Nanobody recognition of an antibiotic biosynthesis monooxygenase

A methionine on a β-strand of the antibiotic biosynthesis monooxygenase from Novosphingobium sp. lay within reach of all three binding loops of a designed nanobody. Its flexible, nonpolar side chain formed part of a site where strands met helices. The structures described here were predicted, and every shift in binding was a computer model's estimate rather than a measurement.

Target sequence: MAEKENWGLLGRMVAKPGKRDELIAALQESSRDVPGKLVYLIQLEQDDPDAFWINEVWADKASYDACLTMPQVGRGMEAIQSLVAGMEHRTETVPLGDFD

Starting nanobody: QVKLEESGGGLVQAGGSLRLSCAASGSTDNILKIGWFRQAPGKEREFVADIFEWFQYPYYADSVKGRFTIYRDNYKNTVYLQMNSLKPEDTAVYYCNAKDIADDDDYWGQGTQVTVSS

The predicted pose of the binder on its target:
């Protein structure tokens, strides 16, 4: 029996000026209906209109790696690259909790 | 300013394997993509593989898919290219390349020679 270890990724993204909504939409579309995604929390900074934090929880790292082969993820990567102006505090984590 | 230092090149027989390393130093906070190009004598430099740093999303040239794997490990500023099932056609100087989010210019390493004997 393989023991599950949830895998997390969190950090801060800064969109190009005025592009925060567009960047978030690209992130959400890229990850829509992806197997193994348990949490996808986006929190907008109140004082910086271009910045937000993203916290992802996945069933395991293998599930995350597998999602990278999905067509919508590939399409999303191009859009995200064109809209981002900063990527900060990228941290891989071992999330604790009940994520069913 | 980003500095890129390649290592891991060498001579290997066809069918063999090599792992290239690219260590990035300096102002690396905003590297968007990092990866590899190669140039054989008398040919134009061609894309091999790169990785979108945040997501660790890899992309490969068709000629290397299934044989080469690009990845990072727990050492944050180093990218690896695992090259398996090497062919004489893979003989080239391999250059590490990084694209900064905020900068229009790419950063390049000095190159490392890979030679695959038949």
């Amino acid at each position: 029996m393989a023991e599950k270890e949830n895998w997390g990724l969190l950090g801060r993204m800064v969109a190009k000026p005025g592009k925060r909504d567009e960047l978030i939409a690209a992130l959400q579309e890229s990850s829509r209906d992806v197997p193994g995604k348990l949490v996808y929390l986006i929190q907008l900074e109140q004082d910086d209109p271009d910045a937000f934090w993203i916290n992802e929880v996945w069933a395991d790292k293998a599930s995350y790696d597998a999602c990278l082969t999905m067509p919508q993820v590939g399409r999303g990567m191009e859009a995200i690259q064109s809209l981002v102006a900063g990527m900060e505090h990228r941290t891989e984590t071992v999330p604790l909790g009940d994520f069913d | 300013q980003v500095k890129l230092e390649e290592s891991g090149g060498g001579l290997v027989q066809a069918g063999g394997s090599l792992r290239l390393s690219c260590a990035a130093s300096g102002s690396t906070d905003n590297i968007l993509k990092i990866g590899w190009f190669r140039q054989a004598p008398g040919k134009e430099r061609e894309f091999v593989a790169d990785i979108f740093e945040w997501f660790q999303y890899p992309y490969y040239a068709d000629s290397v898919k299934g044989r080469f794997t690009i990845y990072r490990d727990n050492y944050k500023n180093t990218v690896y290219l695992q090259m398996n099932s090497l062919k004489p056609e893979d003989t080239a100087v391999y250059y590490c390349n990084a694209k900064d989010i905020a900068d229009d210019d790419d950063y390049w390493g000095q190159g490392t020679q890979v030679t695959v004997s038949s």

Residues are numbered sequentially along each chain, not by an antibody scheme. The methionine was target M87. In the nanobody's CDR2, W54 lay against it and target G11, M13, E88 and R90, while F52, F55 and Y57 gathered around target M77 on a helix. L32 of CDR1 met target Q81, and I101 of CDR3 covered target V84 through M87. Each step made changes to the baseline, the best nanobody up to that point.

1. D29F+Q56H was predicted to improve binding. In CDR2, glutamine 56 had formed a hydrogen bond with target E92, whereas histidine rested against target R90, a plausible pairing of a flat ring with an arginine. Position 29 in CDR1 only grazed target M87, before and after. The gain could not be assigned to either change alone, and both entered the baseline.

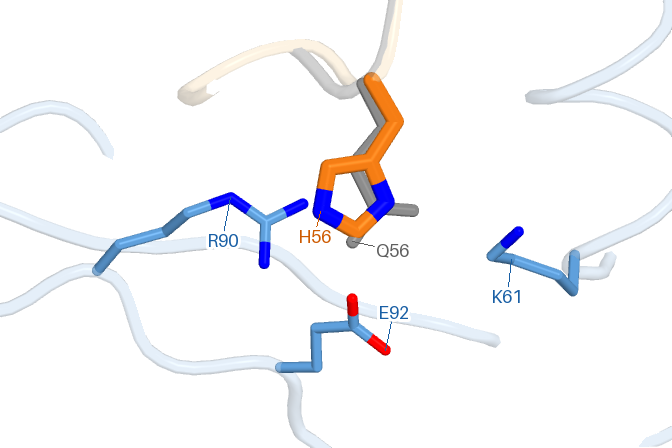
Q56H is shown with target K61, R90 and E92, with the old side chain in gray, the new one in orange and the target's residues in blue. Dashes in these pictures mark polar contacts in a single prediction; a bond that most other predictions lack is treated as absent in the text.

2. N30H+L32V+K33P scored below the baseline and was dropped. Within CDR1, H30 gained a hydrogen bond to the backbone of target A85, but the shorter V32 no longer reached target Q81, and proline removed the bond that K33 had made to that glutamine. Binder F55 also lost its backbone hydrogen bond to target Y64. Proline may have distorted the loop, although its effect was not isolated.

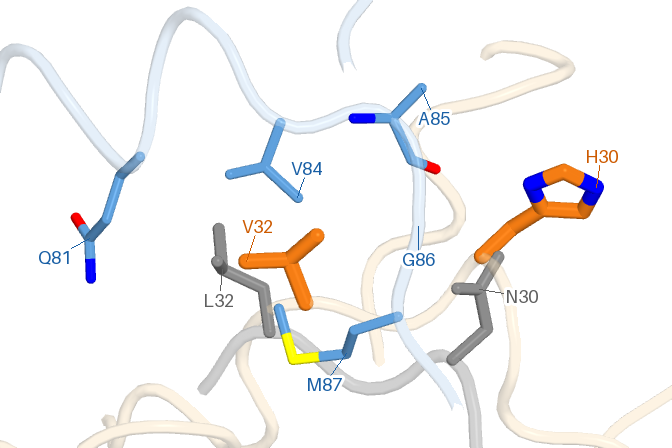
N30H and L32V are shown with target Q81, V84, A85, G86 and M87.

3. F29Y+I31M left predicted binding about the same. Both CDR1 positions had been at the fringe of target M87. Tyrosine lost that faint contact and methionine kept it, so little was exchanged at the interface. The baseline was retained.

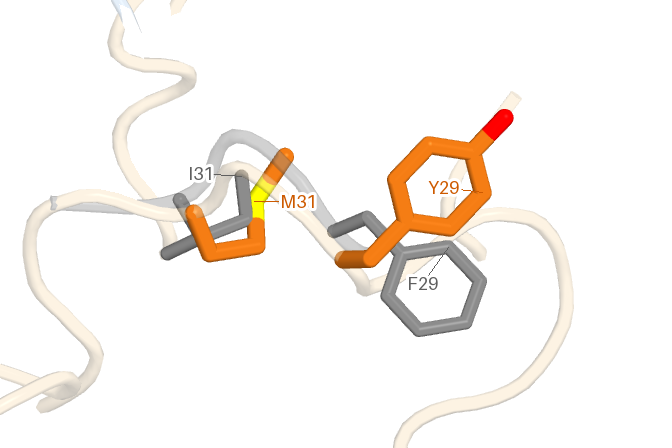
F29Y and I31M are shown, with no target residue near enough to draw.

4. F52Y+Y59F+A102S scored about level with the baseline and was not adopted. F52 had touched target M77, I80, Q81 and M87, of which tyrosine kept only M77. Neither F59 in CDR2 nor S102 in CDR3 made lasting contact. Meanwhile binder F29 settled against target V14 and G86 and formed a main-chain hydrogen bond with the backbone of target M87, which may have offset the losses.

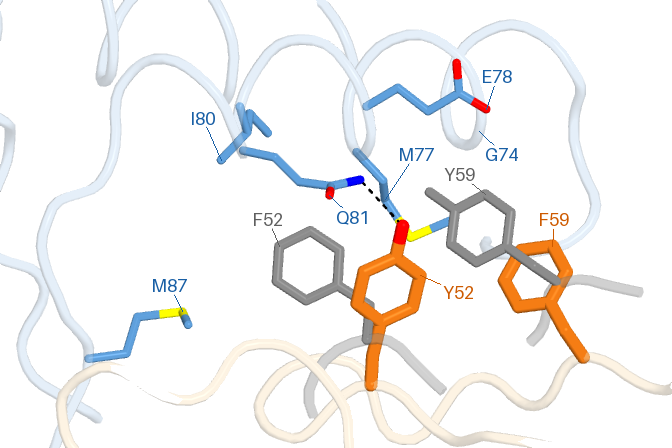
F52Y and Y59F are shown with target G74, M77, E78, I80, Q81 and M87.

5. W54V was predicted to impair binding. Valine preserved the backbone hydrogen bond to target R90 and the contacts with target M13 and M87, but it gave up the tryptophan's packing against target L10, G11 and R90. Because this change stood alone, it suggested that the broad indole ring mattered, covering a stretch of strand that a small branched side chain could not span. W54 stayed.

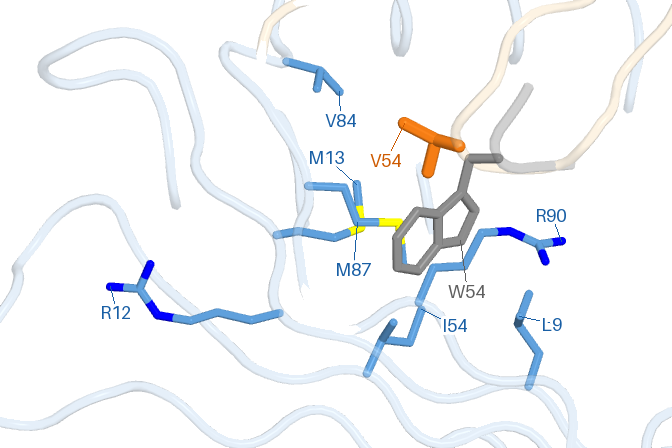
W54V is shown with target residues including L9, R12, M13, M87 and R90.

6. F52D+Y59W made no appreciable difference to predicted binding. Aspartate gave up the nonpolar contacts of F52 and only brushed target Q81, while W59 found no stable partner. As in step 4, binder F29 engaged target V14, G86 and the M87 backbone. The ring at position 52 therefore seemed dispensable, perhaps because CDR1 could compensate. Neither change was kept.

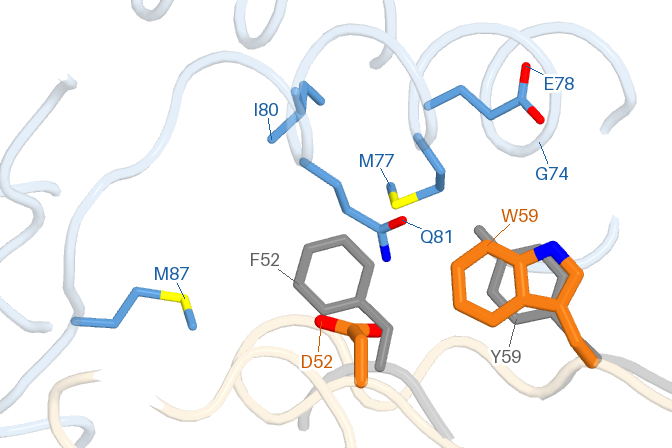
F52D and Y59W are shown with target G74, M77, E78, I80, Q81 and M87.

7. With I31F+Y57R, the design scored below the baseline. Position 31 remained marginal to target M87. Y57 had lain across target L68, V73, G74 and M77; arginine kept L68 and M77 and added a hydrogen bond to the L68 backbone, but lost V73 and G74. This uncharged helical patch probably suited a ring better than a flexible cation, though F31 may have contributed. Both changes were discarded.

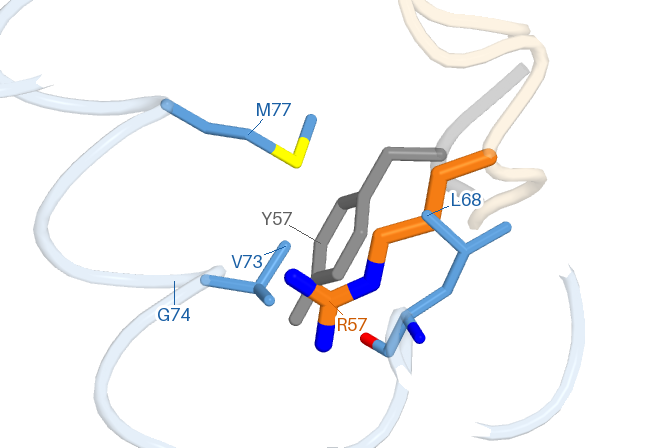
Y57R is shown with target L68, V73, G74 and M77.

8. I31M+F52W+F55G was predicted to impair binding severely and was rejected. The nanobody could not be placed reliably, so its new contacts were unknown. F55 had rested among target L27, M77 and I80, with its backbone bonded to target Y64. Glycine would vacate that space and loosen the loop, a likely cause given that I31M had been tolerated in step 3. The bulk of W52 could not be ruled out.

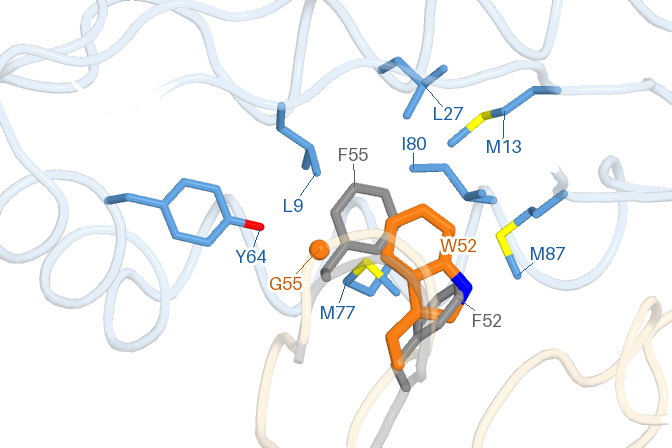
F52W and F55G are shown with target residues including L27, Y64, M77, I80 and M87.

9. F29R+H56G+I101M scored below the baseline, which stood. In CDR3, methionine covered the same target stretch as isoleucine, V84 through M87. G56 lost the histidine's contact with target R90, and R29 only skimmed target M87 and E88. The binder's framework R72 also came close to target R90. Lost packing and repulsion between like charges were both plausible costs.

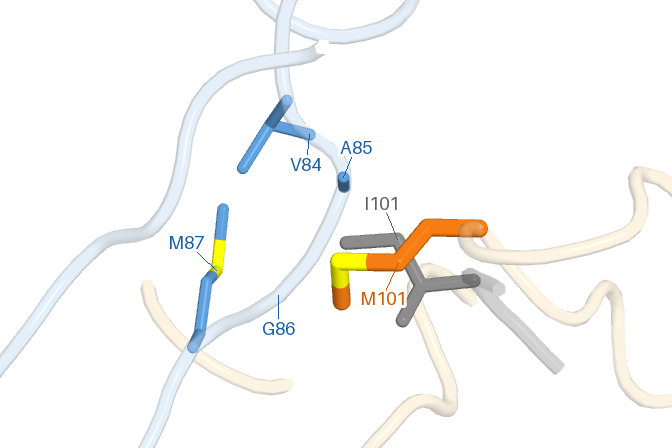
I101M is shown with target V84, A85, G86 and M87.

10. L32Q+E53W+W54Q scored far below the baseline and was set aside. No trustworthy arrangement of the complex emerged. Polar glutamines had replaced both the leucine against target Q81 and the tryptophan over the target's strands. Damage from losing W54 would agree with step 5, but the accompanying changes could have added to it.

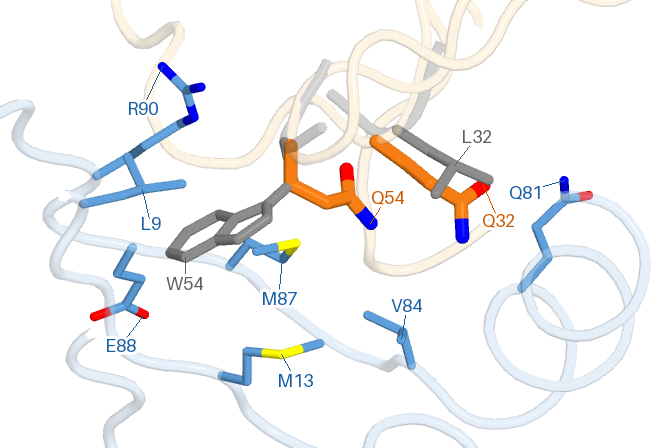
W54Q and L32Q are shown with target residues including M13, Q81, V84, M87 and R90.

11. F29L was predicted to leave binding essentially unchanged. Leucine, like phenylalanine, made only glancing contact with target M87. Together with step 3, this suggested that position 29 had no particular need for a phenyl ring in this setting. F29 remained in the baseline.

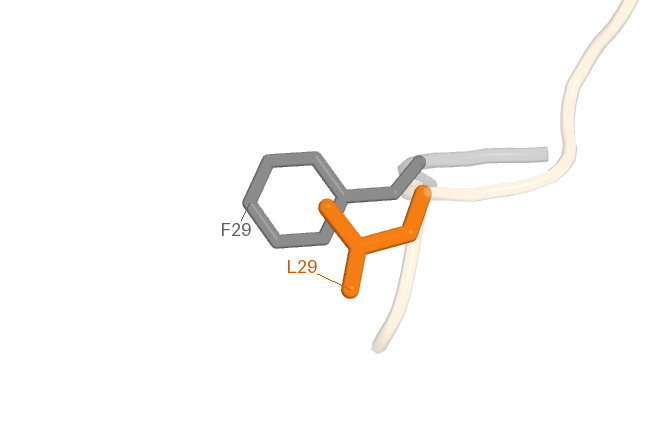
F29L is shown, with no target residue within drawing distance.

12. E53W was predicted to impair binding and was not carried forward. Both side chains at this CDR2 position had only slight contact with target R90, so local contacts did not explain the result. Its neighbors shifted, however: binder F52 lost target M87 and W54 lost target L10, while F55 gained target L68 and Y57 gained target T69. The large indole may have altered how the loop sat.

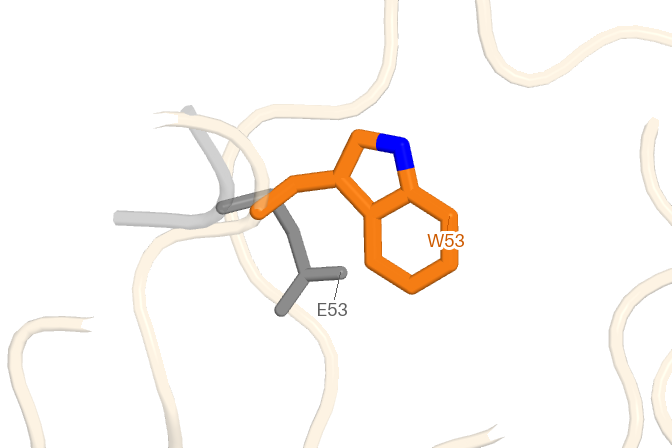
E53W is shown, with no target residue close enough to include.

13. K99F scored above the baseline and was adopted. Neither lysine nor phenylalanine at this CDR3 position held any persistent contact with the target, so the benefit was presumably indirect, perhaps through loop conformation. Binder F29 gained target V14, G86 and the backbone bond with M87, while K33 lost target Q81, F52 lost target M87 and W54 lost target L10. The same F29 contacts had appeared without a gain in steps 2, 4 and 6, so they were at most a partial explanation.

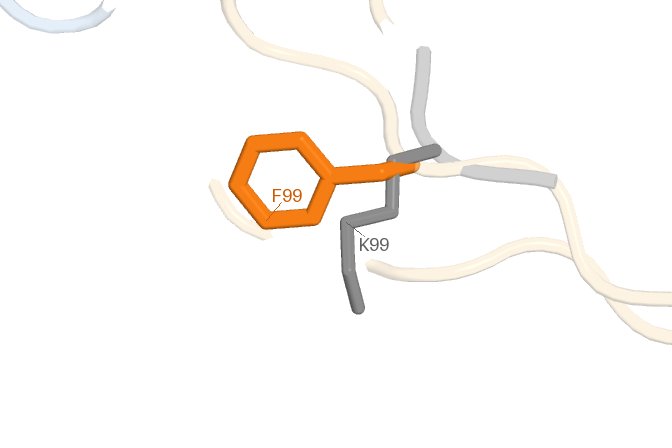
K99F is shown, with no target residue near enough to draw.

14. L32F scored below the new baseline. Leucine had met only target Q81, whereas phenylalanine also reached target I80, V84 and M87, and binder K33 gained a salt bridge to target E78 and a hydrogen bond to target Q81. Yet binder F29 lost its packing and its backbone bond along the strand. Fitting the larger ring apparently cost CDR1 more than the added contacts returned, and the baseline kept L32.

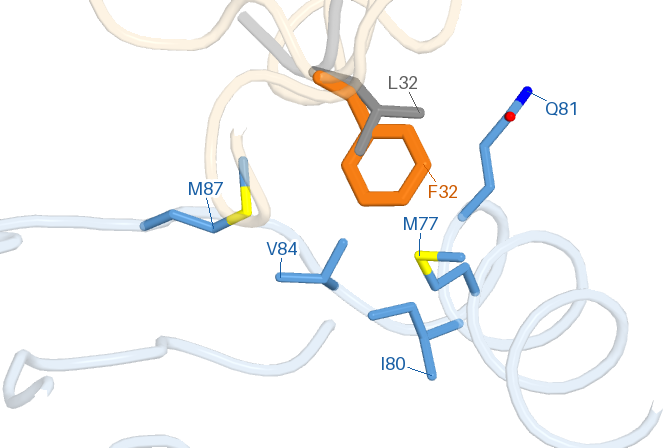
L32F is shown with target M77, I80, Q81, V84 and M87.

15. L32F+F52A+E53V was predicted to improve binding, and all three changes joined the baseline. F32 now lay against target M77, I80, Q81, V84 and M87, and binder F29 kept its hold. A52 drew back from target M77, while V53 stayed peripheral to target R90. Binder W54 recovered target L10, and F55 regained target M13 and L27. Since F32 covered much of the surface once held by F52, alanine probably made room for it, although the share owed to E53V was not separated.

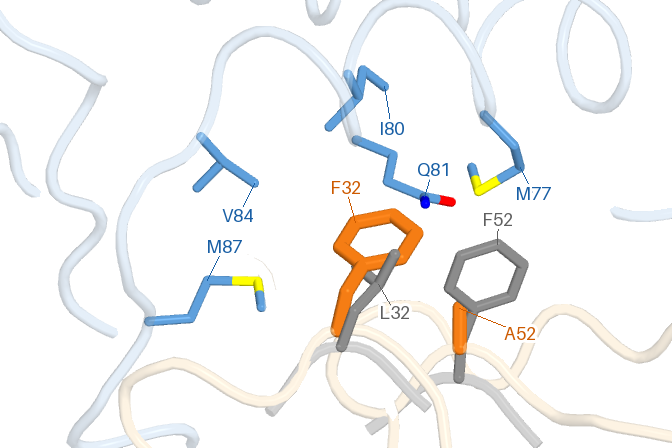
L32F and F52A are shown with target M77, I80, Q81, V84 and M87.

16. V53I+Y57D scored far below the baseline and was discarded. The prediction gave no dependable binding geometry. V53I was a modest enlargement at the edge of the interface, whereas Y57D put a short, charged side chain where a ring had covered target L68, V73, G74 and M77. The latter was the likelier cause, in keeping with step 7, though position 57 was never changed alone.

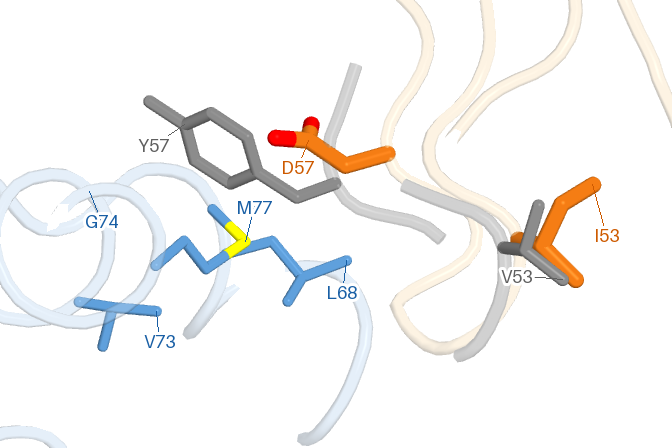
Y57D and V53I are shown with target L68, V73, G74 and M77.

The best design was that of step 15, carrying D29F+L32F+F52A+E53V+Q56H+K99F. It scored far above the starting nanobody, and its interface was predicted with confidence.

Final nanobody: QVKLEESGGGLVQAGGSLRLSCAASGSTFNIFKIGWFRQAPGKEREFVADIAVWFHYPYYADSVKGRFTIYRDNYKNTVYLQMNSLKPEDTAVYYCNAFDIADDDDYWGQGTQVTVSS

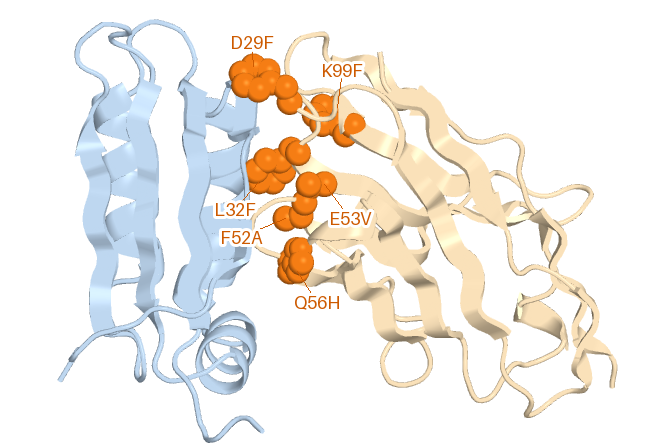
The whole final complex is shown with the target in pale blue, the binder in pale orange and the side chains that differ from the start as orange spheres.

The predictions favored a binder that laid aromatic rings over this target's nonpolar surface. CDR2 supplied the core: W54 over target L10, G11, M13, M87 and R90, F55 among target M13, L27, M77 and I80, and Y57 across target L68, V73, G74 and M77. A further ring suited the patch around target I80 and Q81, but F32 was favored only in the company of A52 and V53, which suggested that positions 32 and 52 competed for space.

Around that core, the favored design made use of the target's backbone. Binder F29 bonded to the main chain of target M87, N30 to that of A85, and framework N74 and Y75 to those of R90 and E92. Binder H56 leaned on target R90, I101 covered target V84 and A85, and F99 helped without lasting contact. Positions 29 and 59 tolerated some exchange among nonpolar and aromatic side chains.

The predictions disfavored shrinking W54 or placing tryptophan at 53, as well as combinations that put glycine at 55 or 56, a charge at 57 or proline at 33. Added contacts alone did not ensure better predicted binding, and a larger side chain was best judged by what its neighbors kept or lost.